Engineer: An aromatic ring, a phenylalanine on a helix, marks this site on a DUF4325 domain-containing protein from Nitrosomonadales.

The target is: MFTYQIKIADSDLASRQAAALLCAQIERRVLAGEKVAIDLSAVFSISESYADELFGVLALRYGLEWLTDHVALHNLKPFVFRAIADAIRQRLSSRSPSTPDIALLAARKALKQRQSRNI

The starting antibody Fv is: VH: EVQLVESGGGLVQPGGSLRLSCAASGFTNGFYSMHWVRQAPGKGLEWVASIIEVLGLASYADSVKGRFTISADTSKNTAYLQMNSLRAEDTAVYYCARMPMRGLFTPSDGEYIDYWGQGTLVTVSS VL: DIQMTQSPSSLSASVGDRVTITCRASQSIKNYLAWYQQKPGKAPKLLIYSASKLASGVPSRFSGSRSGTDFTLTISSLQPEDFATYYCQQRGRSLGRLTFGQGTKVEIK

Modelled complex:
């Protein structure tokens, strides 16, 4: 099993487009059987929109268990930590099991089960 | 100064329930995970459960999964351990512990238990 | 599923002795290891973090080192207050999981 390393060089993360590109890169790496480790030591600030577009979206699509199995975040400064955690928590709240479409839940489970054997 | 104070231990029959509390005071700015670690008489330290409140995430040792529930109330700075279906092998001193968080979803440098409570004794005996 | 193998399980020593305790990780954990001291009837207390860094208020006779997956706690000159049980600990790969060594009891000879 291989862990793909990403070091974020920018000190301020605000571009939704950059967040979406990185989100897609993480998805492709995990589908290819890798885990992803992200070093945020250089990051001093992150916008709510960036945190949501990257970490919120991953949490919504795949859930917290998927994140813990495939993604590692390192060297978080307190403000960055808070923004990322808030984005994840907000999207996990929207996954509440009230009256969800059963077919959609089954599709999400199937996608999760088709992730690499390196999980 | 940081203090963690456990309460709620006592004598209970097998199959019974107890709720432990860990009251925290003196916390400064930062993010922490809270942990329960137990020690049976004459034995070593055993991790039981953890909570990362900011994510609503709890983790459990296999030996307690399905029987114990960790939770937290930030308004009271208190973590809880609800222990159901207690067994004789659950007899131990239960410590509350905190760990500063430096990253997510993986071990990071500087993550260690920096404060422990004094422990509360749970005895499960007929 | 990282295993921590701590040795010895106990040792006897005299005041002034140099004492060495070892923990071996089953796979690489970099320097993500801590050492705790526990006296009878007391909660554990942090001694060493990040494999080699002294916690606040810990005497300089305590030191930690790493060689690959082998970690060592050393007490350079044992004092009467150092008779205790020592544990190594690392954070497991699963979120929130902690792994302790089985402990080393240091007894007076």
């Amino acid at each position: 099993m291989f862990t793909y390393q990403i070091k974020i060089a920018d000190s301020d993360l605000a571009s939704r487009q950059a967040a979406a590109l990185l989100c897609a890169q993480i998805e492709r790496r995990v589908l290819a059987g890798e885990k992803v480790a992200i070093d945020l030591s250089a990051v001093f600030s992150i916008s709510e929109s960036y945190a949501d577009e990257l970490f919120g979206v991953l949490a919504l699509r795949y859930g917290l268990e998927w994140l813990t199995d495939h993604v590692a975040l390192h060297n978080l400064k307190p403000f960055v930590f808070r923004a990322i955690a808030d984005a994840i928590r907000q999207r996990l709240s929207s996954r509440s099991p009230s009256t969800p479409d059963i077919a959609l839940l089954a599709a999400r489970k199937a996608l999760k089960q088709r992730q690499s054997r390196n999980i | 100064e940081v203090q963690l104070v456990e309460s709620g231990g006592g004598l209970v029959q097998p199959g019974g329930s107890l709720r432990l509390s860990c009251a925290a005071s003196g916390f400064t700015n930062g993010f922490y995970s809270m942990h329960w670690v137990r020690q049976a008489p004459g034995k070593g330290l055993e991790w039981v459960a953890s909570i990362i409140e900011v994510l609503g995430l709890a983790s459990y040792a296999d030996s307690v999964k399905g029987r114990f529930t960790i939770s937290a109330d930030t308004s009271k700075n208190t973590a809880y351990l609800q222990m159901n279906s207690l067994r004789a092998e659950d007899t131990a001193v239960y410590y509350c512990a905190r760990m500063p968080m430096r990253g997510l979803f993986t071990p990071s440098d500087g993550e260690y238990i920096d404060y422990w409570g004094q422990g509360t004794l749970v005895t499960v005996s007929s | 599923d990282i295993q921590m193998t701590q040795s010895p399980s106990s040792l006897s020593a005299s005041v002034g002795d140099r004492v060495t305790i070892t923990c071996r990780a089953s796979q690489s954990i970099k320097n993500y290891l801590a050492w705790y001291q526990q006296k009878p009837g007391k909660a554990p207390k942090l001694l060493i973090y990040s494999a080699s860094k002294l916690a606040s208020g810990v005497p300089s006779r305590f030191s930690g080192s790493r060689s690959g997956t082998d970690f060592t706690l050393t007490i350079s000159s044992l004092q009467p207050e150092d008779f205790a049980t020592y544990y190594c600990q690392q954070r497991g790969r699963s979120l929130g999981r902690l792994t302790f060594g089985q402990g080393t009891k240091v007894e007076i000879k």

How do they meet?

Analyst: Target Phe81 touches heavy Phe31, Val54, Met101 and Leu104, while heavy Phe105 lies against a largely hydrophobic patch nearby. However plausible, all structures and outcomes here are computed, not measured. Numbering is sequential along each chain; binder residues are marked heavy or light, and the rest are the target's.

Engineer: Does the heavy F31Y mutant hold the target more tightly?

Analyst: The prediction is yes, and it becomes the template for further replacements. This CDR-H1 ring keeps Phe81 and Arg82 but leaves Pro78. Its added hydroxyl may suit the polar arginine.

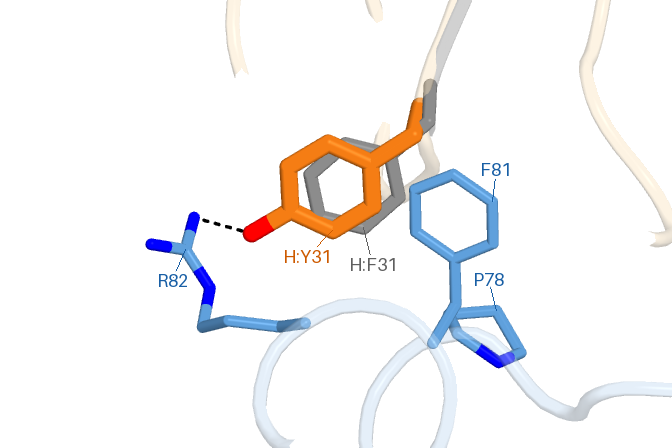
Heavy F31Y, with the old side chain gray, the new one orange, and target Pro78, Phe81 and Arg82 blue. Each close-up shows one of several predicted models, with close polar atoms joined by dashes; the discussion ignores those that don't recur across predictions.

Engineer: Is heavy P107F with light R93S beneficial, detrimental or neutral?

Analyst: Detrimental, as modelled. Heavy Pro107 only grazes His74, whereas phenylalanine reaches Lys35, Val36 and His70 through Ala72. However, heavy Arg102 loses its backbone hydrogen bond with Leu76, perhaps outweighing that gain. Light position 93 makes no lasting contact either way.

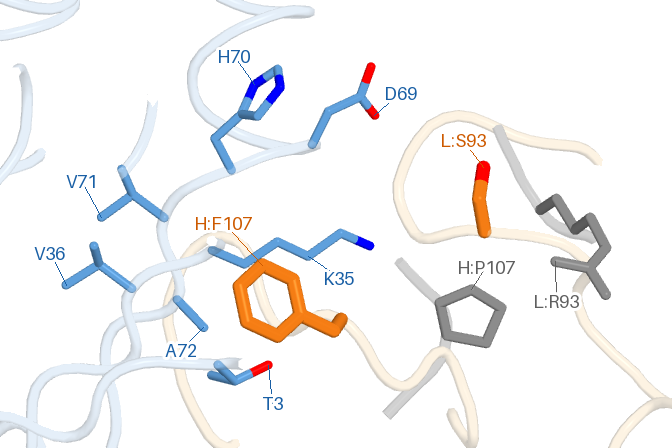
Heavy P107F and light R93S, with target Lys35, Val36, His70, Val71 and Ala72.

Engineer: Would you expect heavy G30L to bind less well than the template?

Analyst: Yes, weaker binding is expected. Glycine skims Pro78; leucine meets Arg82, but the binder shifts, separating heavy Tyr31 from Arg82 and breaking the backbone bond to Leu76. The new contact seems to displace better ones.

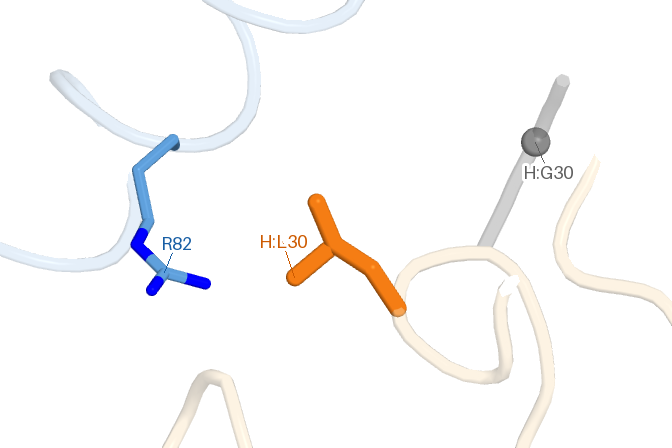
Heavy G30L, with target Arg82.

Engineer: Does heavy I52L tighten the grip?

Analyst: In the prediction it does, making this the template. Isoleucine has no stable partner, while leucine, branching farther from the backbone, reaches Phe81. Heavy Glu53 also gains a salt bridge with Arg89, and both CDR-H2 contacts may help.

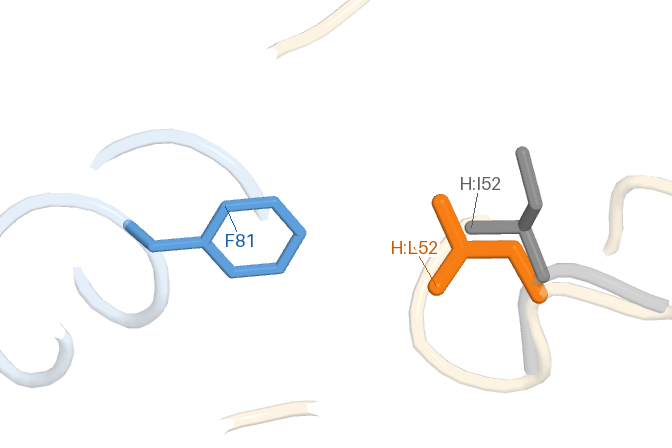
Heavy I52L, with target Phe81.

Engineer: Which label fits heavy V54D, L57V and S59Y together?

Analyst: Strongly detrimental, by prediction. Heavy position 54 loses Ala85, heavy 57 keeps Leu64, and heavy 59 still lacks a partner. The binder moves, losing the Arg89 salt bridge and heavy Tyr31's contacts with Arg82. Aspartate may suit a nonpolar spot poorly, though its effect isn't isolated.

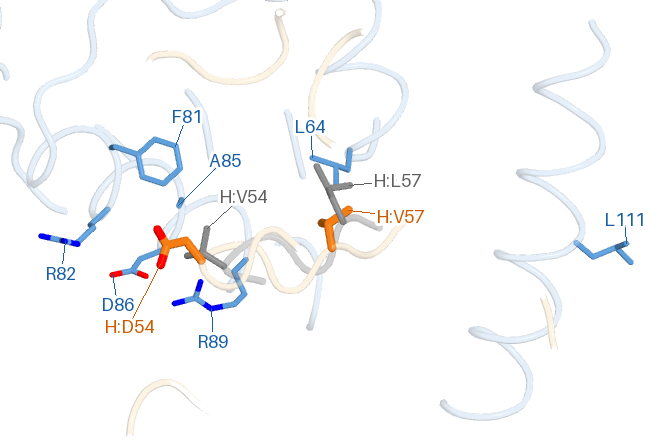
Heavy V54D and L57V, with target Leu64, Phe81, Ala85 and Arg89.

Engineer: Is weaker binding predicted for heavy R102L?

Analyst: Yes, it is predicted to bind less well than the template. Both residues make the same backbone hydrogen bonds with Asn75 and Leu76, so the contacts don't explain the decline.

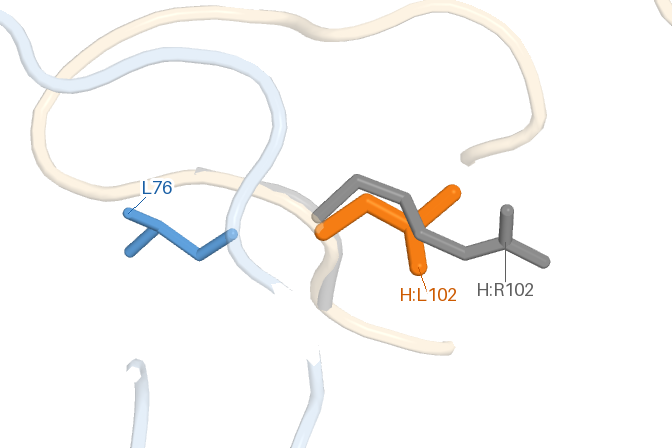
Heavy R102L, with target Leu76.

Engineer: Does light S94G hold on more tightly?

Analyst: Seemingly not; its predicted grip is similar, so the template stays. Serine has no regular contact, and glycine just brushes Thr68. In a shifted pose, heavy Ser108 bonds to His74 and light Arg93 to Thr68's backbone, while heavy Thr106 leaves His74, possibly an even trade.

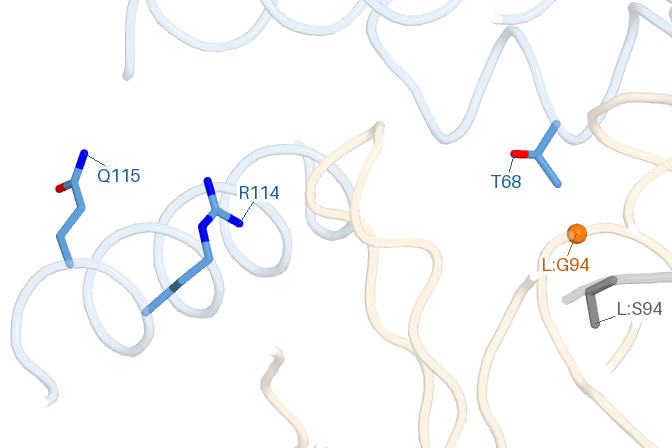
Light S94G, with target Thr68, Arg114 and Gln115.

Engineer: How would you label heavy Y31H with heavy E53S?

Analyst: Detrimental, as computed. Histidine still lies against Phe81 and Arg82 but lacks the hydrogen bond that the template's tyrosine makes to Arg82. Serine gives up the Arg89 salt bridge. Either polar loss could matter.

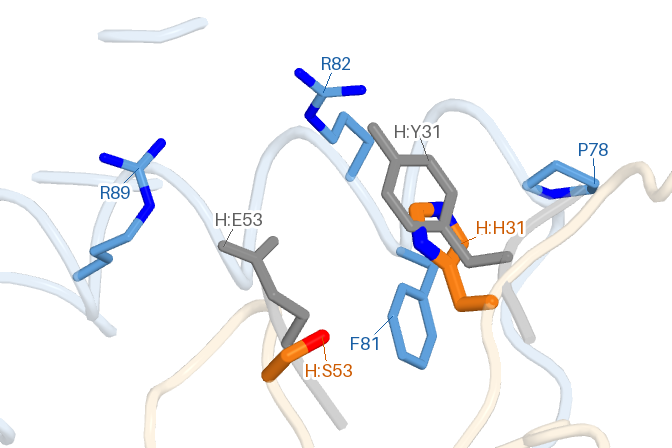
Heavy Y31H and E53S, with target Phe81, Arg82 and Arg89.

Engineer: Would heavy L57I be expected to bind less well?

Analyst: No, comparable binding is expected, and the template keeps leucine. Both isomers touch Leu64. The pose moves and sheds the Arg82 hydrogen bond and Arg89 salt bridge, suggesting neither is indispensable.

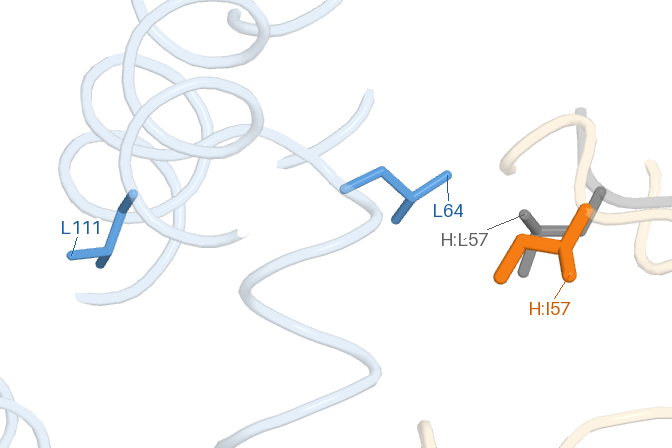
Heavy L57I, with target Leu64 and Leu111.

Engineer: Do heavy F105N and P107R strengthen the hold?

Analyst: Seemingly not; the predicted hold loosens greatly. In the template, heavy Phe105 covers Leu64, Leu67, Thr68 and Ile88, and heavy Pro107 grazes His74. The mutant can't be placed reliably, so its contacts are unknown. Losing a hydrophobic anchor is a plausible cause, but the arginine may contribute.

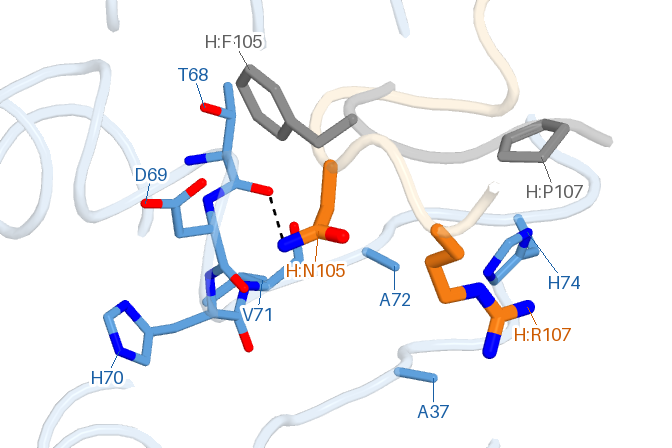
Heavy F105N and P107R, with target Thr68, Val71, Ala72 and His74.

Engineer: Choose a label for heavy G103Y.

Analyst: Severely detrimental, in the prediction. This glycine sits just within reach of Leu73, Leu76 and Phe81. With tyrosine the pose is uncertain, so I can only infer that the ring lacks room or disturbs CDR-H3's shape.

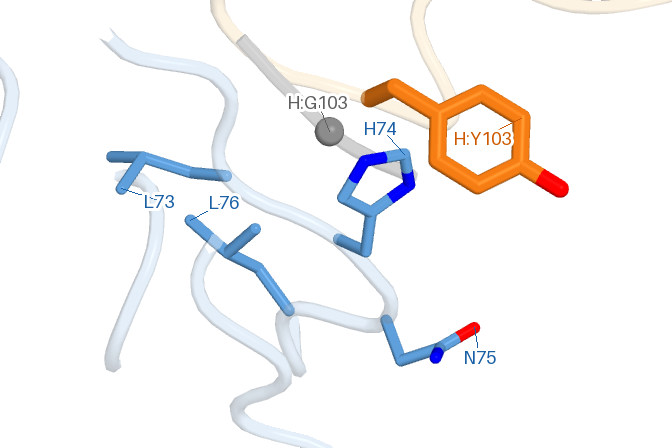
Heavy G103Y, with target Leu73 through Leu76.

Engineer: Would weaker binding be expected with heavy V54I and T106S?

Analyst: No, better binding is expected, and both enter the template. Isoleucine keeps Ala85 and the backbone bond to Arg89 but leaves Phe81. Serine keeps Ala72 and releases His74, which now hydrogen-bonds to heavy Ser108. That bond may help, though neither replacement can be credited alone.

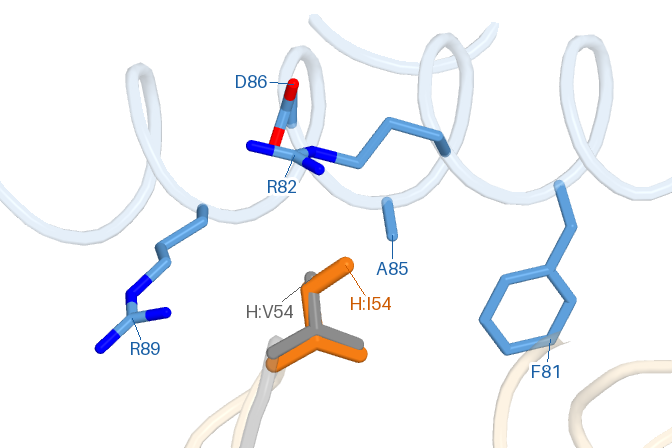
Heavy V54I, with target Phe81, Ala85 and Arg89.

Engineer: Does heavy S108Y with light R93E grip more tightly?

Analyst: No, its modelled grip is far looser. Tyrosine loses serine's hydrogen bond to His74. Glutamate removes a positive charge near Lys35 but finds no partner. The lost bond may count for more than the relieved repulsion.

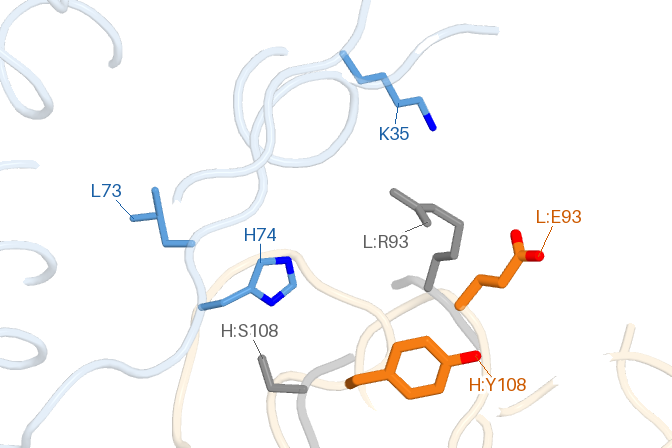
Heavy S108Y and light R93E, with target Lys35, Leu73 and His74.

Engineer: Is heavy G103E beneficial, detrimental or neutral?

Analyst: Highly detrimental, as predicted. Where glycine only brushes the target, glutamate presses against His74 and hydrogen-bonds to it. Yet the binder shifts: heavy Leu52 leaves Phe81, heavy Leu104 leaves Leu76, and the backbone bond with Asn75 breaks. Since tyrosine also fares badly, the loop probably needs glycine's smallness or flexibility.

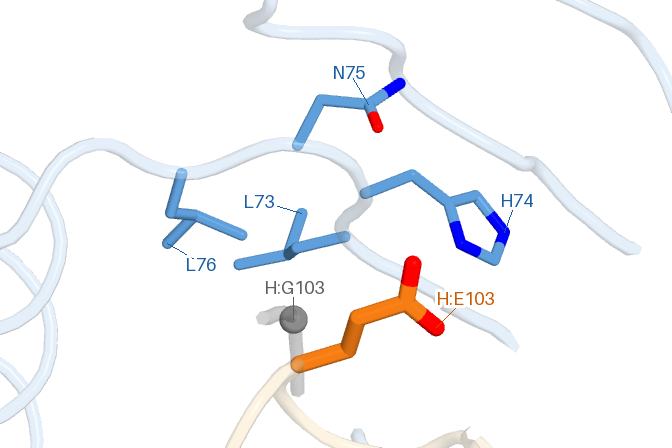
Heavy G103E, with target Leu73 through Leu76.

Engineer: Should heavy R102L and S108D with light L95P be expected to bind less well?

Analyst: No, better binding is predicted, and all three join the template. Heavy Leu102 trades backbone bonds for nonpolar contact with Leu76, Pro78 and Phe81. Heavy Asp108 keeps the His74 bond and adds one to Asn75's backbone. Light Pro95 meets Leu64, Glu65 and Thr68, where leucine has no lasting contact. The pose shifts, passing Leu73's backbone bond from heavy Leu104 to heavy Phe105. Because heavy R102L alone hurts an earlier template, its effect seems to depend on its surroundings.

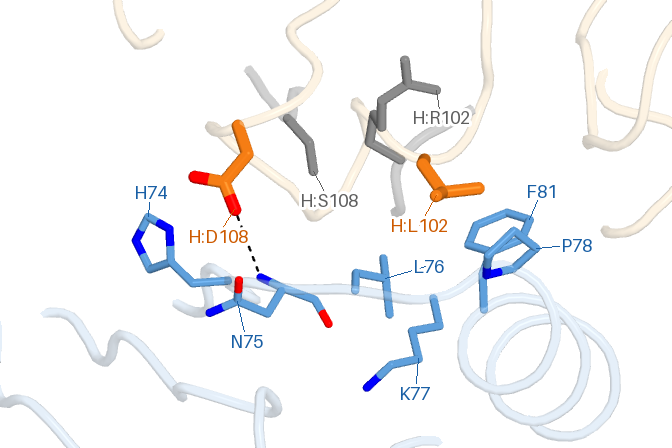
Heavy R102L and S108D, with target His74, Asn75, Leu76, Pro78 and Phe81.

Engineer: Do light K30L and P95F tighten the hold?

Analyst: Seemingly not; the computed hold is much weaker. Leucine loses lysine's hydrogen bond to Thr68's backbone, and phenylalanine keeps none of proline's contacts. Heavy Leu102 also leaves its nonpolar partners as the binder moves, suggesting that the light chain helps position CDR-H3.

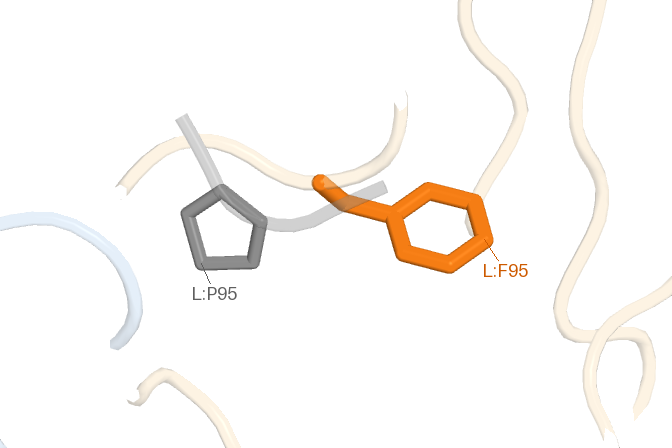
Light P95F, with no target residue near enough to draw.

Engineer: What label suits heavy G56A and P107A with light S94F?

Analyst: Strongly detrimental, as modelled. Heavy position 56 loses its faint touch on Arg89, heavy 107 its packing against Ala72 and His74, and light 94 its hydrogen bond to Glu65. The pose shifts too. Replacing glycine and proline may reshape the loops, but the effects can't be separated.

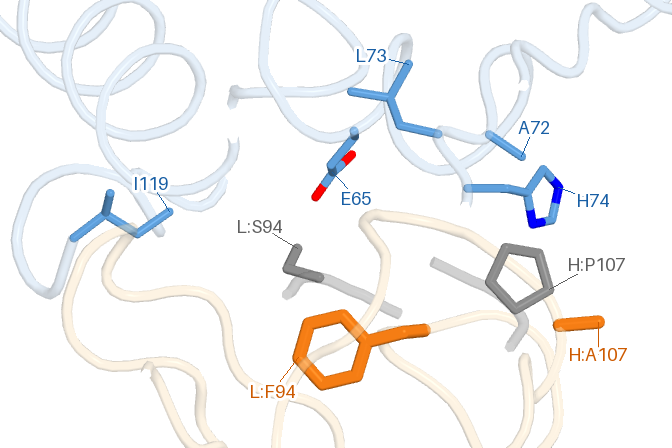
Heavy P107A and light S94F, with target Glu65, Ala72 and His74.

Engineer: Which design comes out best overall?

Analyst: The one carrying heavy F31Y, I52L, V54I, R102L, T106S and S108D with light L95P. It is predicted to bind far better than the start, with a confidently modelled interface.

Its sequence is: VH: EVQLVESGGGLVQPGGSLRLSCAASGFTNGYYSMHWVRQAPGKGLEWVASILEILGLASYADSVKGRFTISADTSKNTAYLQMNSLRAEDTAVYYCARMPMLGLFSPDDGEYIDYWGQGTLVTVSS VL: DIQMTQSPSSLSASVGDRVTITCRASQSIKNYLAWYQQKPGKAPKLLIYSASKLASGVPSRFSGSRSGTDFTLTISSLQPEDFATYYCQQRGRSPGRLTFGQGTKVEIK

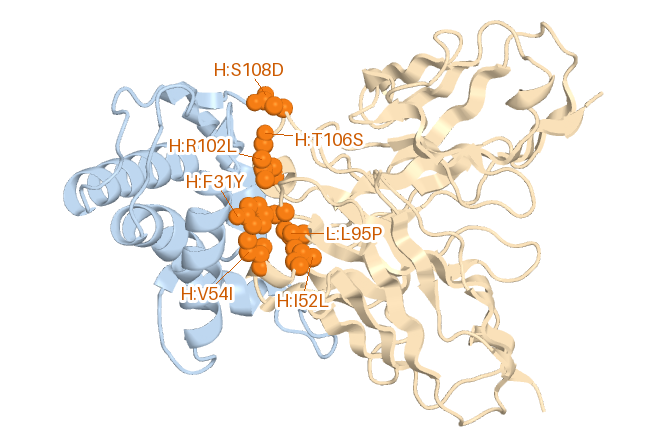
The final complex, with the target pale blue, the binder pale orange and side chains that differ from the start as orange spheres.

Engineer: So what does this target want from a binder?

Analyst: The predictions favor hydrophobic cover for its helices: heavy Tyr31, Ile54, Met101 and, in this combination, Leu102 around Phe81, with heavy Leu55 on Ala85 and Ile88. The ring of heavy Phe105 lies among Leu67, Leu73, Phe81, Ile84 and Ile88. Leucine is preferred to isoleucine at heavy 52, although its Phe81 contact doesn't persist.

Along the target's strand, they favor backbone pairing with Leu73, proline at heavy 107, and a short polar side chain at heavy 108 for His74. Around Glu65 and Thr68, they favor compact light Pro95 and hydrogen bonds from light Lys30, Arg91 and Ser94.

They disfavor large replacements for heavy Gly30 and Gly103. On the less certain evidence of combined replacements, they also disfavor charge at heavy 54, a small polar residue at heavy 105, and aromatic bulk at heavy 107 and 108 or light 94 and 95. A new contact is best judged together with those it displaces.